Interviewer: The target is S-adenosylmethionine decarboxylase proenzyme: MPWGKLAIINLYECYPDYLRDKKKIKKFIRELYKNINMNKVGKTIIKRFGKGPLRGYSAMQFIKTSSITAHFDEENNRAFIDIFSCKKFNEKRAEQFSKDFFKAKKSKIKILDRE

The starting nanobody, numbered sequentially along its chain, is: EVQLVESGGGVVQPGGSLRLSCAASGFTDNFGRMYWYRQAAGIERELIASILLTTIPEYVDSVKGRFTISRDNSENTMYLQMNSLRAEDTGLYYCAKRVMVSSSGRDSVSVSYLVWGQGTLVTVSS

Predicted structure:
């Protein structure tokens, strides 16, 4: 029986304004952990890195059962979200919420056991 | 089979109110984004409001402050409370829901599309 799992979510063709908006990204992280019934630990850390076409936000949030991280690619309107948890969660719900929040047309998900 | 059924349309005077409902059935989930569109005669459908979950509404400027979108996920029902109605609000109001279709397995690709209701007519006239 695995100790936990990692959901690797890629979003494509996201709405550009949301990827560039720190307040939207903070709201996304909050609604995401609530939507999968997780409890935060500490504040959400959000920073914008890079220059020109490499510029983008990164977000990190501890949850009681592990972590959520996300990286946002402004040039190609992509989002990369990792949910690592030892508590069960609905991966498809997380993917659909993430996709709908950023209005992405396409997504990919890979689920790996941690054991 | 999935269905969206709108109700609550009718004839009202300017300044009046209506509450539209959209009942969703046959969907495997209740958390995709839902929308209200409207279509006046001779014009393409326009988005007027959307809601993600029960907590993330969005509105176009022409309805802000007059219309309120809400959603009861336990009933699979979305609502549009329309206040201070104007003649230009006349039209056919459509409900839509964003549906994600995925390939199977633990390594999958998903795309989304809209499912539409039949529409409910709102007429604002004196």
């Amino acid at each position: 029986m695995p100790w936990g799992k990692l959901a690797i979510i890629n979003l494509y063709e996201c709405y550009p304004d949301y990827l560039r908006d720190k307040k939207k990204i903070k709201k996304f992280i909050r609604e995401l952990y609530k939507n999968i019934n997780m409890n935060k630990v500490g504040k959400t850390i959000i920073k914008r890195f890079g220059k020109g076409p490499l510029r983008g936000y990164s977000a990190m949030q501890f949850i009681k059962t592990s972590s959520i991280t996300a990286h946002f690619d402004e040039e190609n309107n992509r989002a990369f979200i990792d949910i690592f948890s030892c508590k069960k969660f609905n991966e498809k719900r997380a993917e659909q919420f993430s996709k709908d929040f950023f209005k992405a047309k396409k997504s990919k998900i890979k689920i790996l056991d941690r054991e | 089979e999935v269905q969206l059924v709108e109700s609550g349309g009718g004839v009202v005077q300017p300044g009046g109110s209506l509450r539209l409902s959209c009942a969703a059935s046959g969907f495997t989930d209740n958390f995709g984004r839902m929308y209200w569109y409207r279509q006046a005669a001779g014009i393409e459908r326009e988005l007027i409001a959307s809601i993600l979950l029960t907590t993330i509404p969005e509105y176009v400027d022409s309805v802000k402050g007059r219309f309120t979108i809400s959603r009861d996920n336990s009933e699979n029902t979305m609502y549009l409370q329309m206040n201070s109605l104007r003649a230009e609000d006349t039209g056919l109001y459509y409900c839509a829901k964003r549906v994600m279709v995925s390939s199977s397995g633990r390594d999958s690709v998903s795309v989304s599309y809209l499912v539409w209701g039949q529409g409910t007519l709102v007429t604002v006239s004196s």

Designer: Every structure and change in binding described here is predicted, not measured.

Interviewer: The first step is p.Arg33Leu in CDR1. The binder's arginine packs and hydrogen-bonds with target Asp100, close to target Lys103. Would the variant be preferred over the starting design?

Designer: Yes, it is predicted to bind better and becomes the template, the design that substitutions now build on. Leucine keeps the packing and its own backbone bond to Asp100, while binder Glu58 gains a salt bridge to target Lys24. Removing a positive charge beside Lys103 probably relieves repulsion.

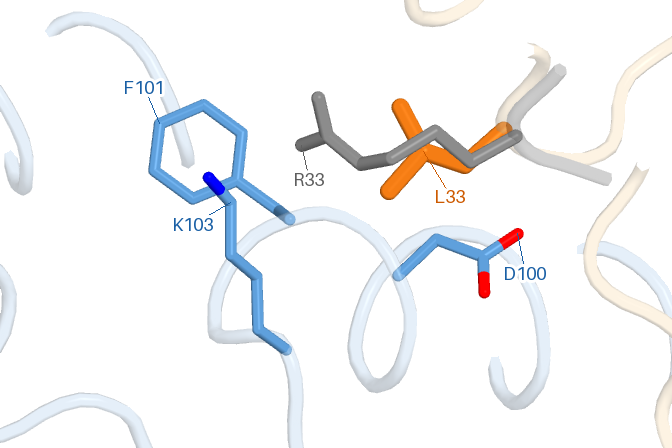
Substitution p.Arg33Leu, with the old side chain gray, the new one orange, and target Asp100, Phe101 and Lys103 blue. Dashes in these pictures mark polar contacts in a single prediction; the discussion ignores those that don't recur across predictions.

Interviewer: In CDR2, binder Leu53 rests on target Phe97. Does p.Leu53His bring stronger binding?

Designer: No, predicted binding weakens, so leucine stays. Histidine still meets Phe97 and adds a hydrogen bond to target Asn35, but its polar ring may suit that aromatic surface less well.

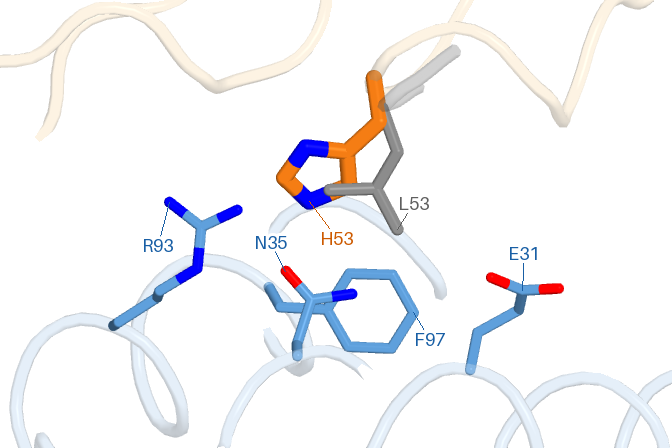
Substitution p.Leu53His beside target Glu31, Asn35, Arg93 and Phe97.

Interviewer: In CDR3, binder Ser108 hydrogen-bonds to target Lys92 and pairs backbones with target Ile109. Is p.Ser108Thr neutral?

Designer: Yes, it is predicted to be neutral, and the template is unchanged. Threonine preserves both bonds, as one might expect of another small hydroxyl side chain.

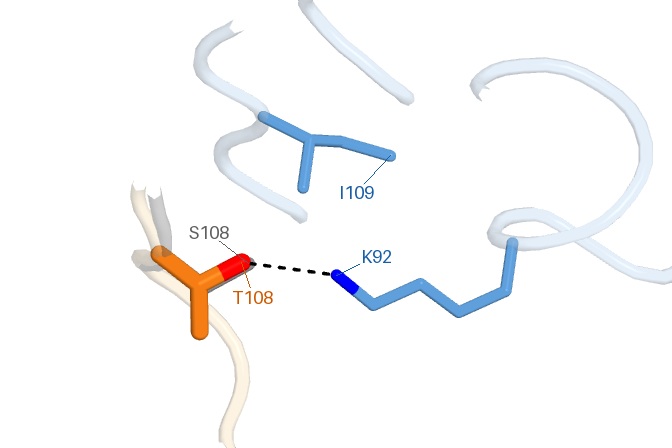
Substitution p.Ser108Thr with target Lys92 and Ile109.

Interviewer: Binder Ser110 hydrogen-bonds to target Glu95, and through its backbone to target Lys99 and Ser107. Give me a call on p.Ser110Gln: keep, cut, or indifferent?

Designer: Cut; predicted binding worsens greatly. No reliable bound arrangement emerges, so I can only infer that glutamine is too long for this spot between the target's helix and strand.

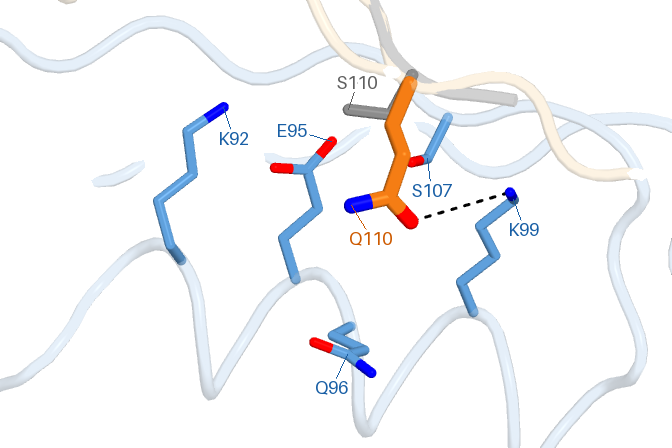
Substitution p.Ser110Gln near target Glu95, Lys99 and Ser107.

Interviewer: Back to binder Ser108, with its bonds to target Lys92 and Ile109. Would p.Ser108Trp be preferred over the template?

Designer: No, the template is expected to bind far better. Tryptophan contacts target Lys92, Glu95, Ile109 and Ile111, trading the Lys92 hydrogen bond for one to Glu95. However, backbone bonds from binder Arg106 to target Ile111 and binder Ser110 to target Lys99 disappear. The bulky ring seems to make room by displacing its own loop.

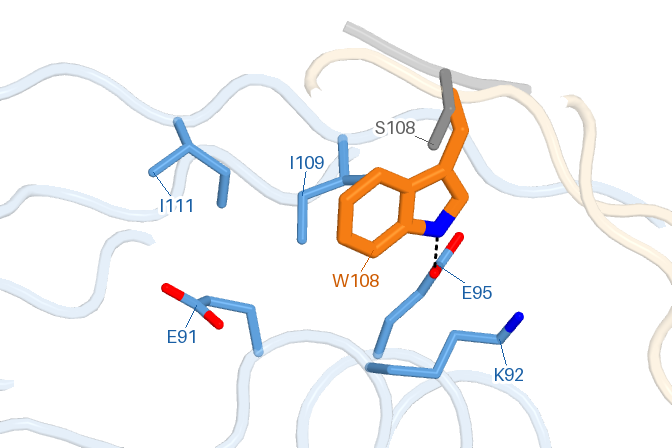
Substitution p.Ser108Trp among target Lys92, Glu95, Ile109 and Ile111.

Interviewer: Binder Arg98, in CDR3, forms a salt bridge with target Asp100, leans on target Lys103 and bonds to the target backbone at Lys99 and Ala104. Does p.Arg98Tyr strengthen binding?

Designer: No, modelled binding weakens, and arginine stays. Tyrosine bonds to the backbone of Lys103 and Ala104 but cannot supply the charge. Binder Glu58 also loses its bridge to Lys103, and binder Ser110 its bond to Lys99. The lost charge pairs are a likely cause.

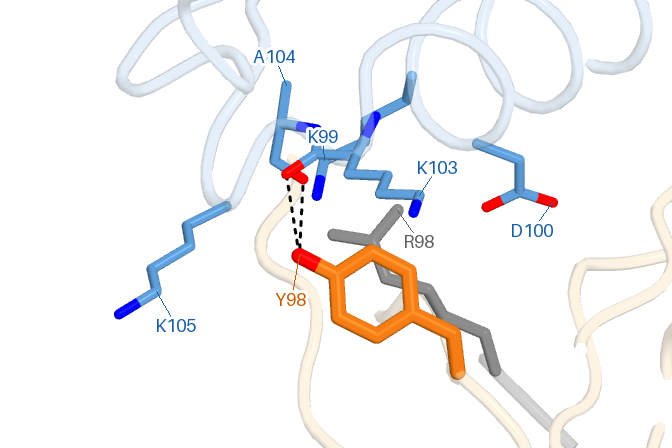
Substitution p.Arg98Tyr with target Lys99, Asp100, Lys103 and Ala104.

Interviewer: Is p.Ser108Gly neutral, given that the binder's serine bonds to target Lys92 and Ile109?

Designer: No, it is predicted to be detrimental and is dropped. The backbone pairing with Ile109 survives, but the Lys92 bond goes. That suggests the hydroxyl shared by serine and threonine matters, though glycine may also loosen the loop.

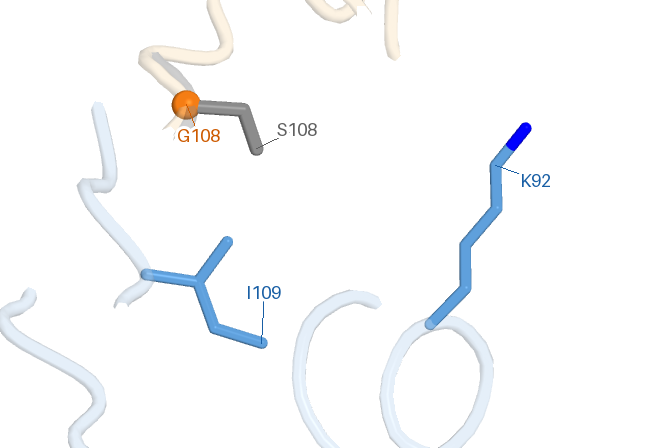
Substitution p.Ser108Gly beside target Lys92 and Ile109.

Interviewer: Binder Val111, also in CDR3, makes a backbone hydrogen bond to target Lys99. What is your call on p.Val111Asp?

Designer: Cut; computed binding worsens. Aspartate retains that bond and reaches target Lys106, but binder Val109 loses its contact with Lys106, and binder Ser112 its bond to Lys99. Disturbing these neighbours apparently costs more than an acid gains near the lysines.

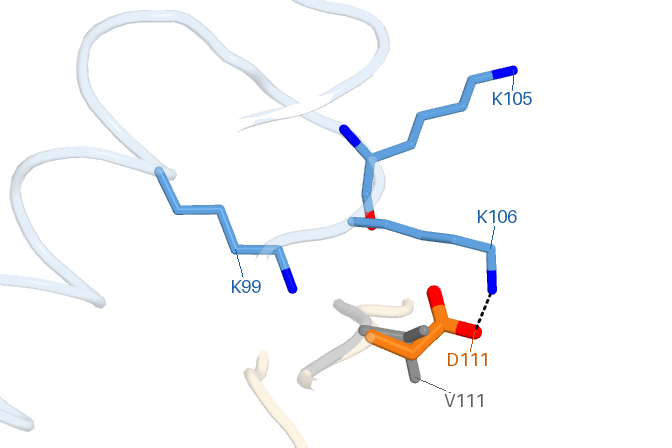
Substitution p.Val111Asp near target Lys99, Lys105 and Lys106.

Interviewer: Would p.Ser110Ile be preferred over the template, whose serine bonds to target Glu95, Lys99 and Ser107?

Designer: No, the template is predicted to bind far better. As with glutamine, the complex cannot be placed with confidence. Since a polar and a nonpolar replacement both fare badly, their greater size is the likely problem.

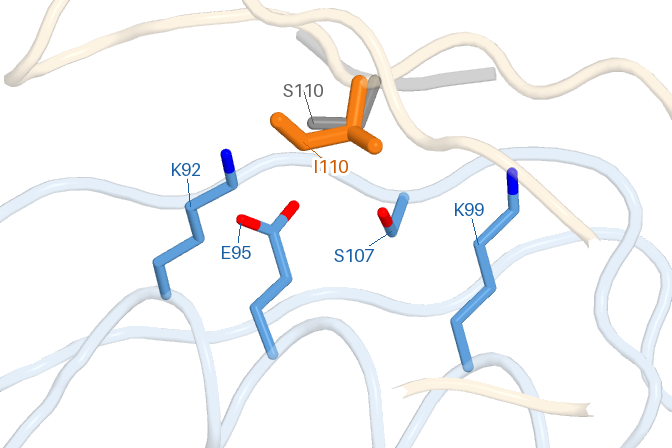
Substitution p.Ser110Ile with target Lys92, Glu95, Lys99 and Ser107.

Interviewer: Further along CDR3, binder Ser112 hydrogen-bonds to target Lys99. Does p.Ser112Glu give stronger binding?

Designer: No, predicted binding weakens sharply, so serine stays. The bound geometry is too uncertain to describe. Glutamate looks complementary to lysine in charge, but may not fit where serine does.

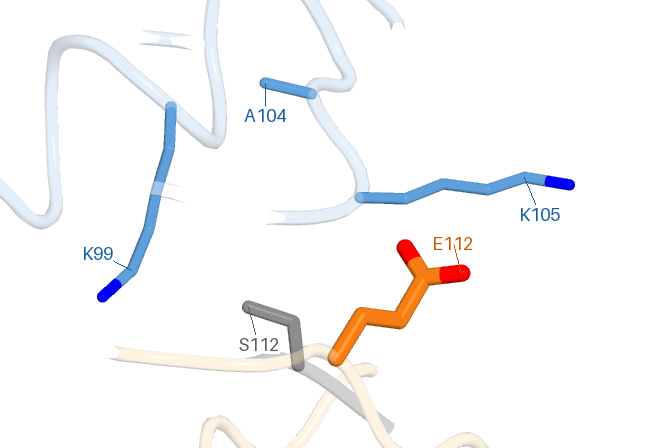
Substitution p.Ser112Glu beside target Lys99, Ala104 and Lys105.

Interviewer: Binder Thr28, in CDR1, has no persistent contact with the target. Is p.Thr28Pro neutral?

Designer: No, it is predicted to be beneficial, and the template becomes p.Arg33Leu + p.Thr28Pro. Proline makes no lasting contact either, so contacts don't explain the gain. Its restricted backbone might steady the loop.

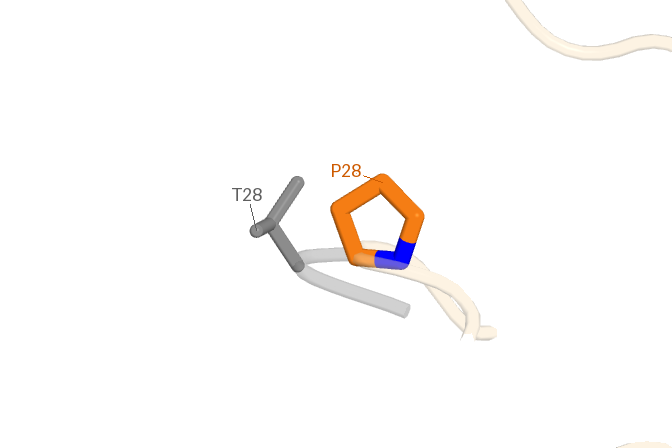
Substitution p.Thr28Pro, with no target residue close enough to draw.

Interviewer: On this template, binder Ser108 still bonds to target Lys92 and Ile109. Is p.Ser108Thr now a keep, a cut, or indifferent?

Designer: Indifferent; predicted binding is essentially flat, and serine remains. Both bonds persist again, suggesting that the extra methyl group is tolerated but adds little.

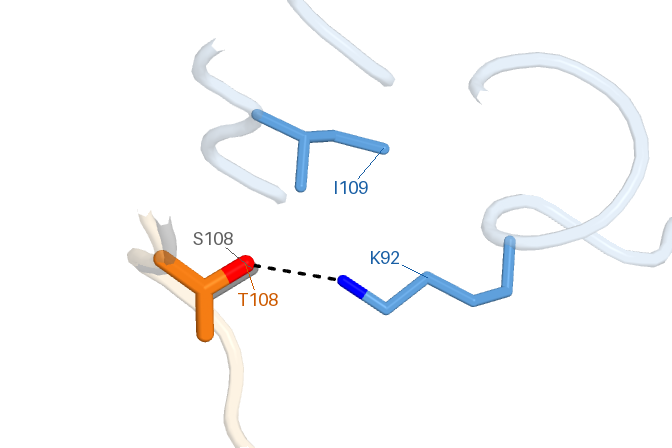
Substitution p.Ser108Thr next to target Lys92 and Ile109.

Interviewer: Binder Arg106, in CDR3, packs and pairs backbones with target Ile111 and forms a salt bridge with target Asp113. Would p.Arg106Glu be preferred?

Designer: No, the template is expected to bind better. Glutamate only grazes target Ile109, Lys110 and Ile111, losing both the bridge and the pairing. Repulsion from Asp113 plausibly pushes this stretch off the target strand.

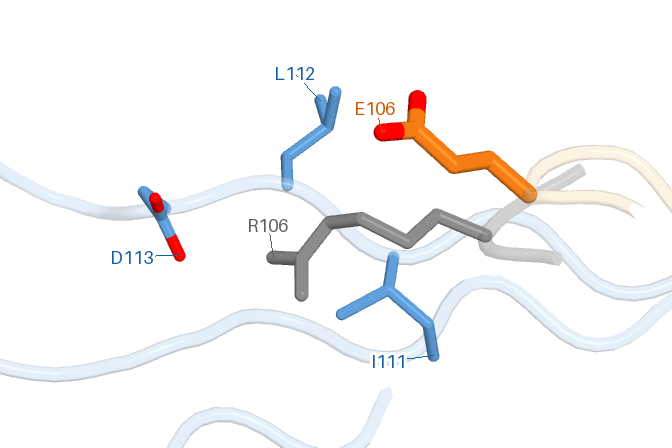
Substitution p.Arg106Glu with target Ile111, Leu112 and Asp113.

Interviewer: In CDR2, binder Leu52 sits against target Phe97, Asp100 and Phe101. Does p.Leu52Val bring stronger binding?

Designer: No, modelled binding weakens greatly, and leucine stays. Valine reaches only Phe97. It is still hydrophobic, but being shorter and branched nearer the backbone, it probably cannot span both aromatic rings.

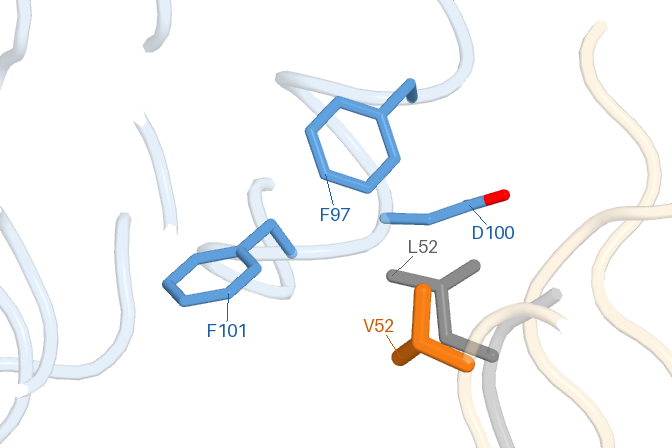
Substitution p.Leu52Val beside target Phe97, Asp100 and Phe101.

Interviewer: Binder Asp29, in CDR1, hydrogen-bonds to target Gln96. Is p.Asp29His a neutral step?

Designer: No, it is predicted to be detrimental and is set aside. Histidine loses that bond and merely brushes target Lys92. Elsewhere, binder Leu53 reaches target Asn35 and binder Glu75 bridges to target Arg93, but binder Ser112 loses backbone pairing with target Lys105. The lost hydrogen bonds seem to outweigh the gains.

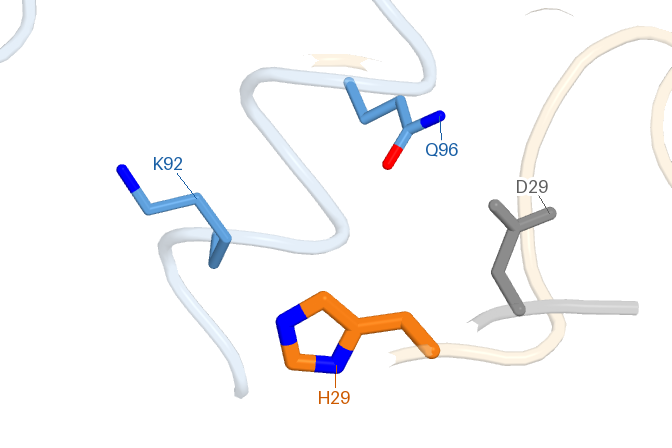
Substitution p.Asp29His near target Lys92 and Gln96.

Interviewer: Binder Met100, in CDR3, lies across Glu95, Gln96 and Lys99 of the target helix. What is the call on p.Met100Thr?

Designer: Cut; predicted binding worsens. Threonine packs and hydrogen-bonds with Gln96 alone. Despite some new contacts elsewhere, binder Asp29 loses its bond to Gln96, and binder Phe31 leaves target Arg93 and Gln96. Methionine's long side chain probably both covers the helix and helps seat CDR1.

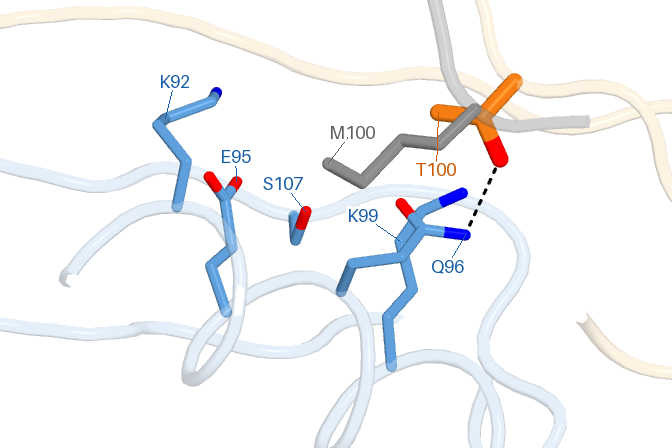
Substitution p.Met100Thr with target Glu95, Gln96 and Lys99.

Interviewer: Binder Gly32, in CDR1, makes only glancing contact with target Gln96 and Asp100. Would p.Gly32Asn be preferred over the template?

Designer: No, the template is predicted to bind far better. Asparagine just skims Asp100, and binder Met100 loses contact with target Glu95. Those changes hardly explain so large a drop; the loop may need glycine's small size or unusual backbone angles.

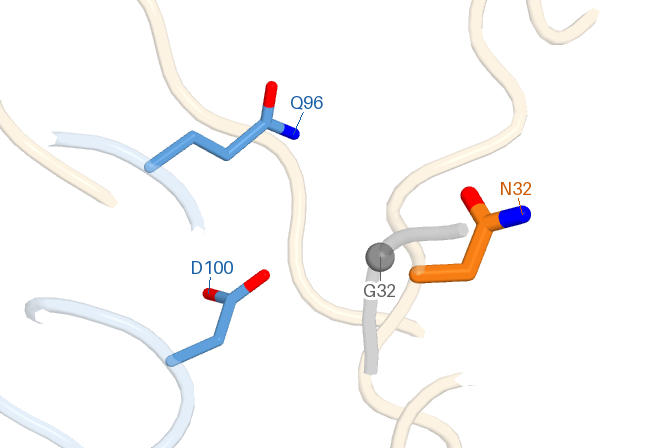
Substitution p.Gly32Asn beside target Gln96 and Asp100.

Interviewer: Binder Pro57, in CDR2, does not consistently touch the target. Does p.Pro57Lys bring stronger binding?

Designer: Yes, stronger binding is predicted, and it joins the template. Lysine finds no stable partner on the target either, so the contacts offer no explanation. Replacing proline might let the neighbouring binder residues Ile56 and Glu58 settle more comfortably.

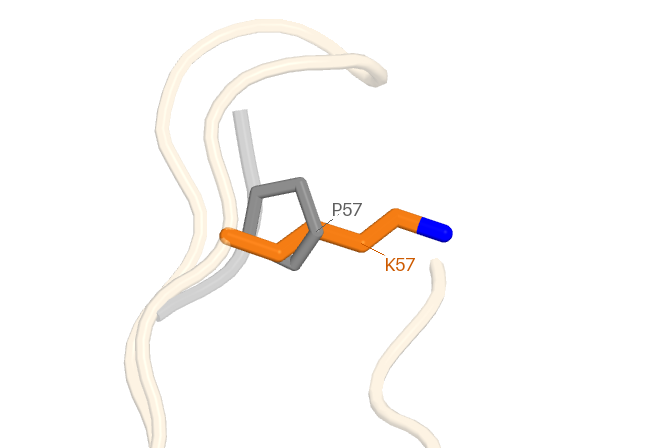
Substitution p.Pro57Lys, with no target residue near enough to show.

Interviewer: Which design is best overall?

Designer: It is p.Thr28Pro + p.Arg33Leu + p.Pro57Lys, predicted to bind far better than the start, with a confidently modelled interface. Its sequence is: EVQLVESGGGVVQPGGSLRLSCAASGFPDNFGLMYWYRQAAGIERELIASILLTTIKEYVDSVKGRFTISRDNSENTMYLQMNSLRAEDTGLYYCAKRVMVSSSGRDSVSVSYLVWGQGTLVTVSS

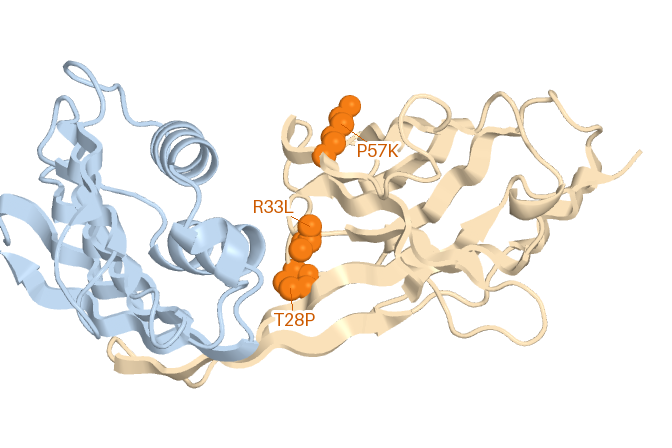
The whole final complex, with the target pale blue, the binder pale orange and side chains that differ from the start as orange spheres.

Interviewer: What does this target want from a binder?

Designer: The predictions favor a CDR3 that pairs its backbone with the target strand from Lys105 to Ile111. Along it, the binder does best with small hydroxyl side chains: serine at 110 and 112, and serine or threonine at 108. Binder Arg98 and Arg106 supply positive charges for target Asp100 and Asp113, while binder Glu58 meets target Lys24 and Lys103.

On the helical face, they favor aliphatic side chains with enough reach: binder Leu52, Leu53 and Ile56 over the patch formed by target Phe97 and Phe101, and binder Met100 across target Glu95, Gln96 and Lys99. In the binder's CDR1, Asp29 and Phe31 hold target Gln96, with glycine preferred at 32 and uncharged leucine at 33. Binder Pro28 and Lys57 appear to help indirectly.

The predictions argue against bulk at the CDR3 serines, acids at binder positions 106, 111 and 112, shorter side chains at 52 and 100, and new contacts that come at the cost of backbone pairing.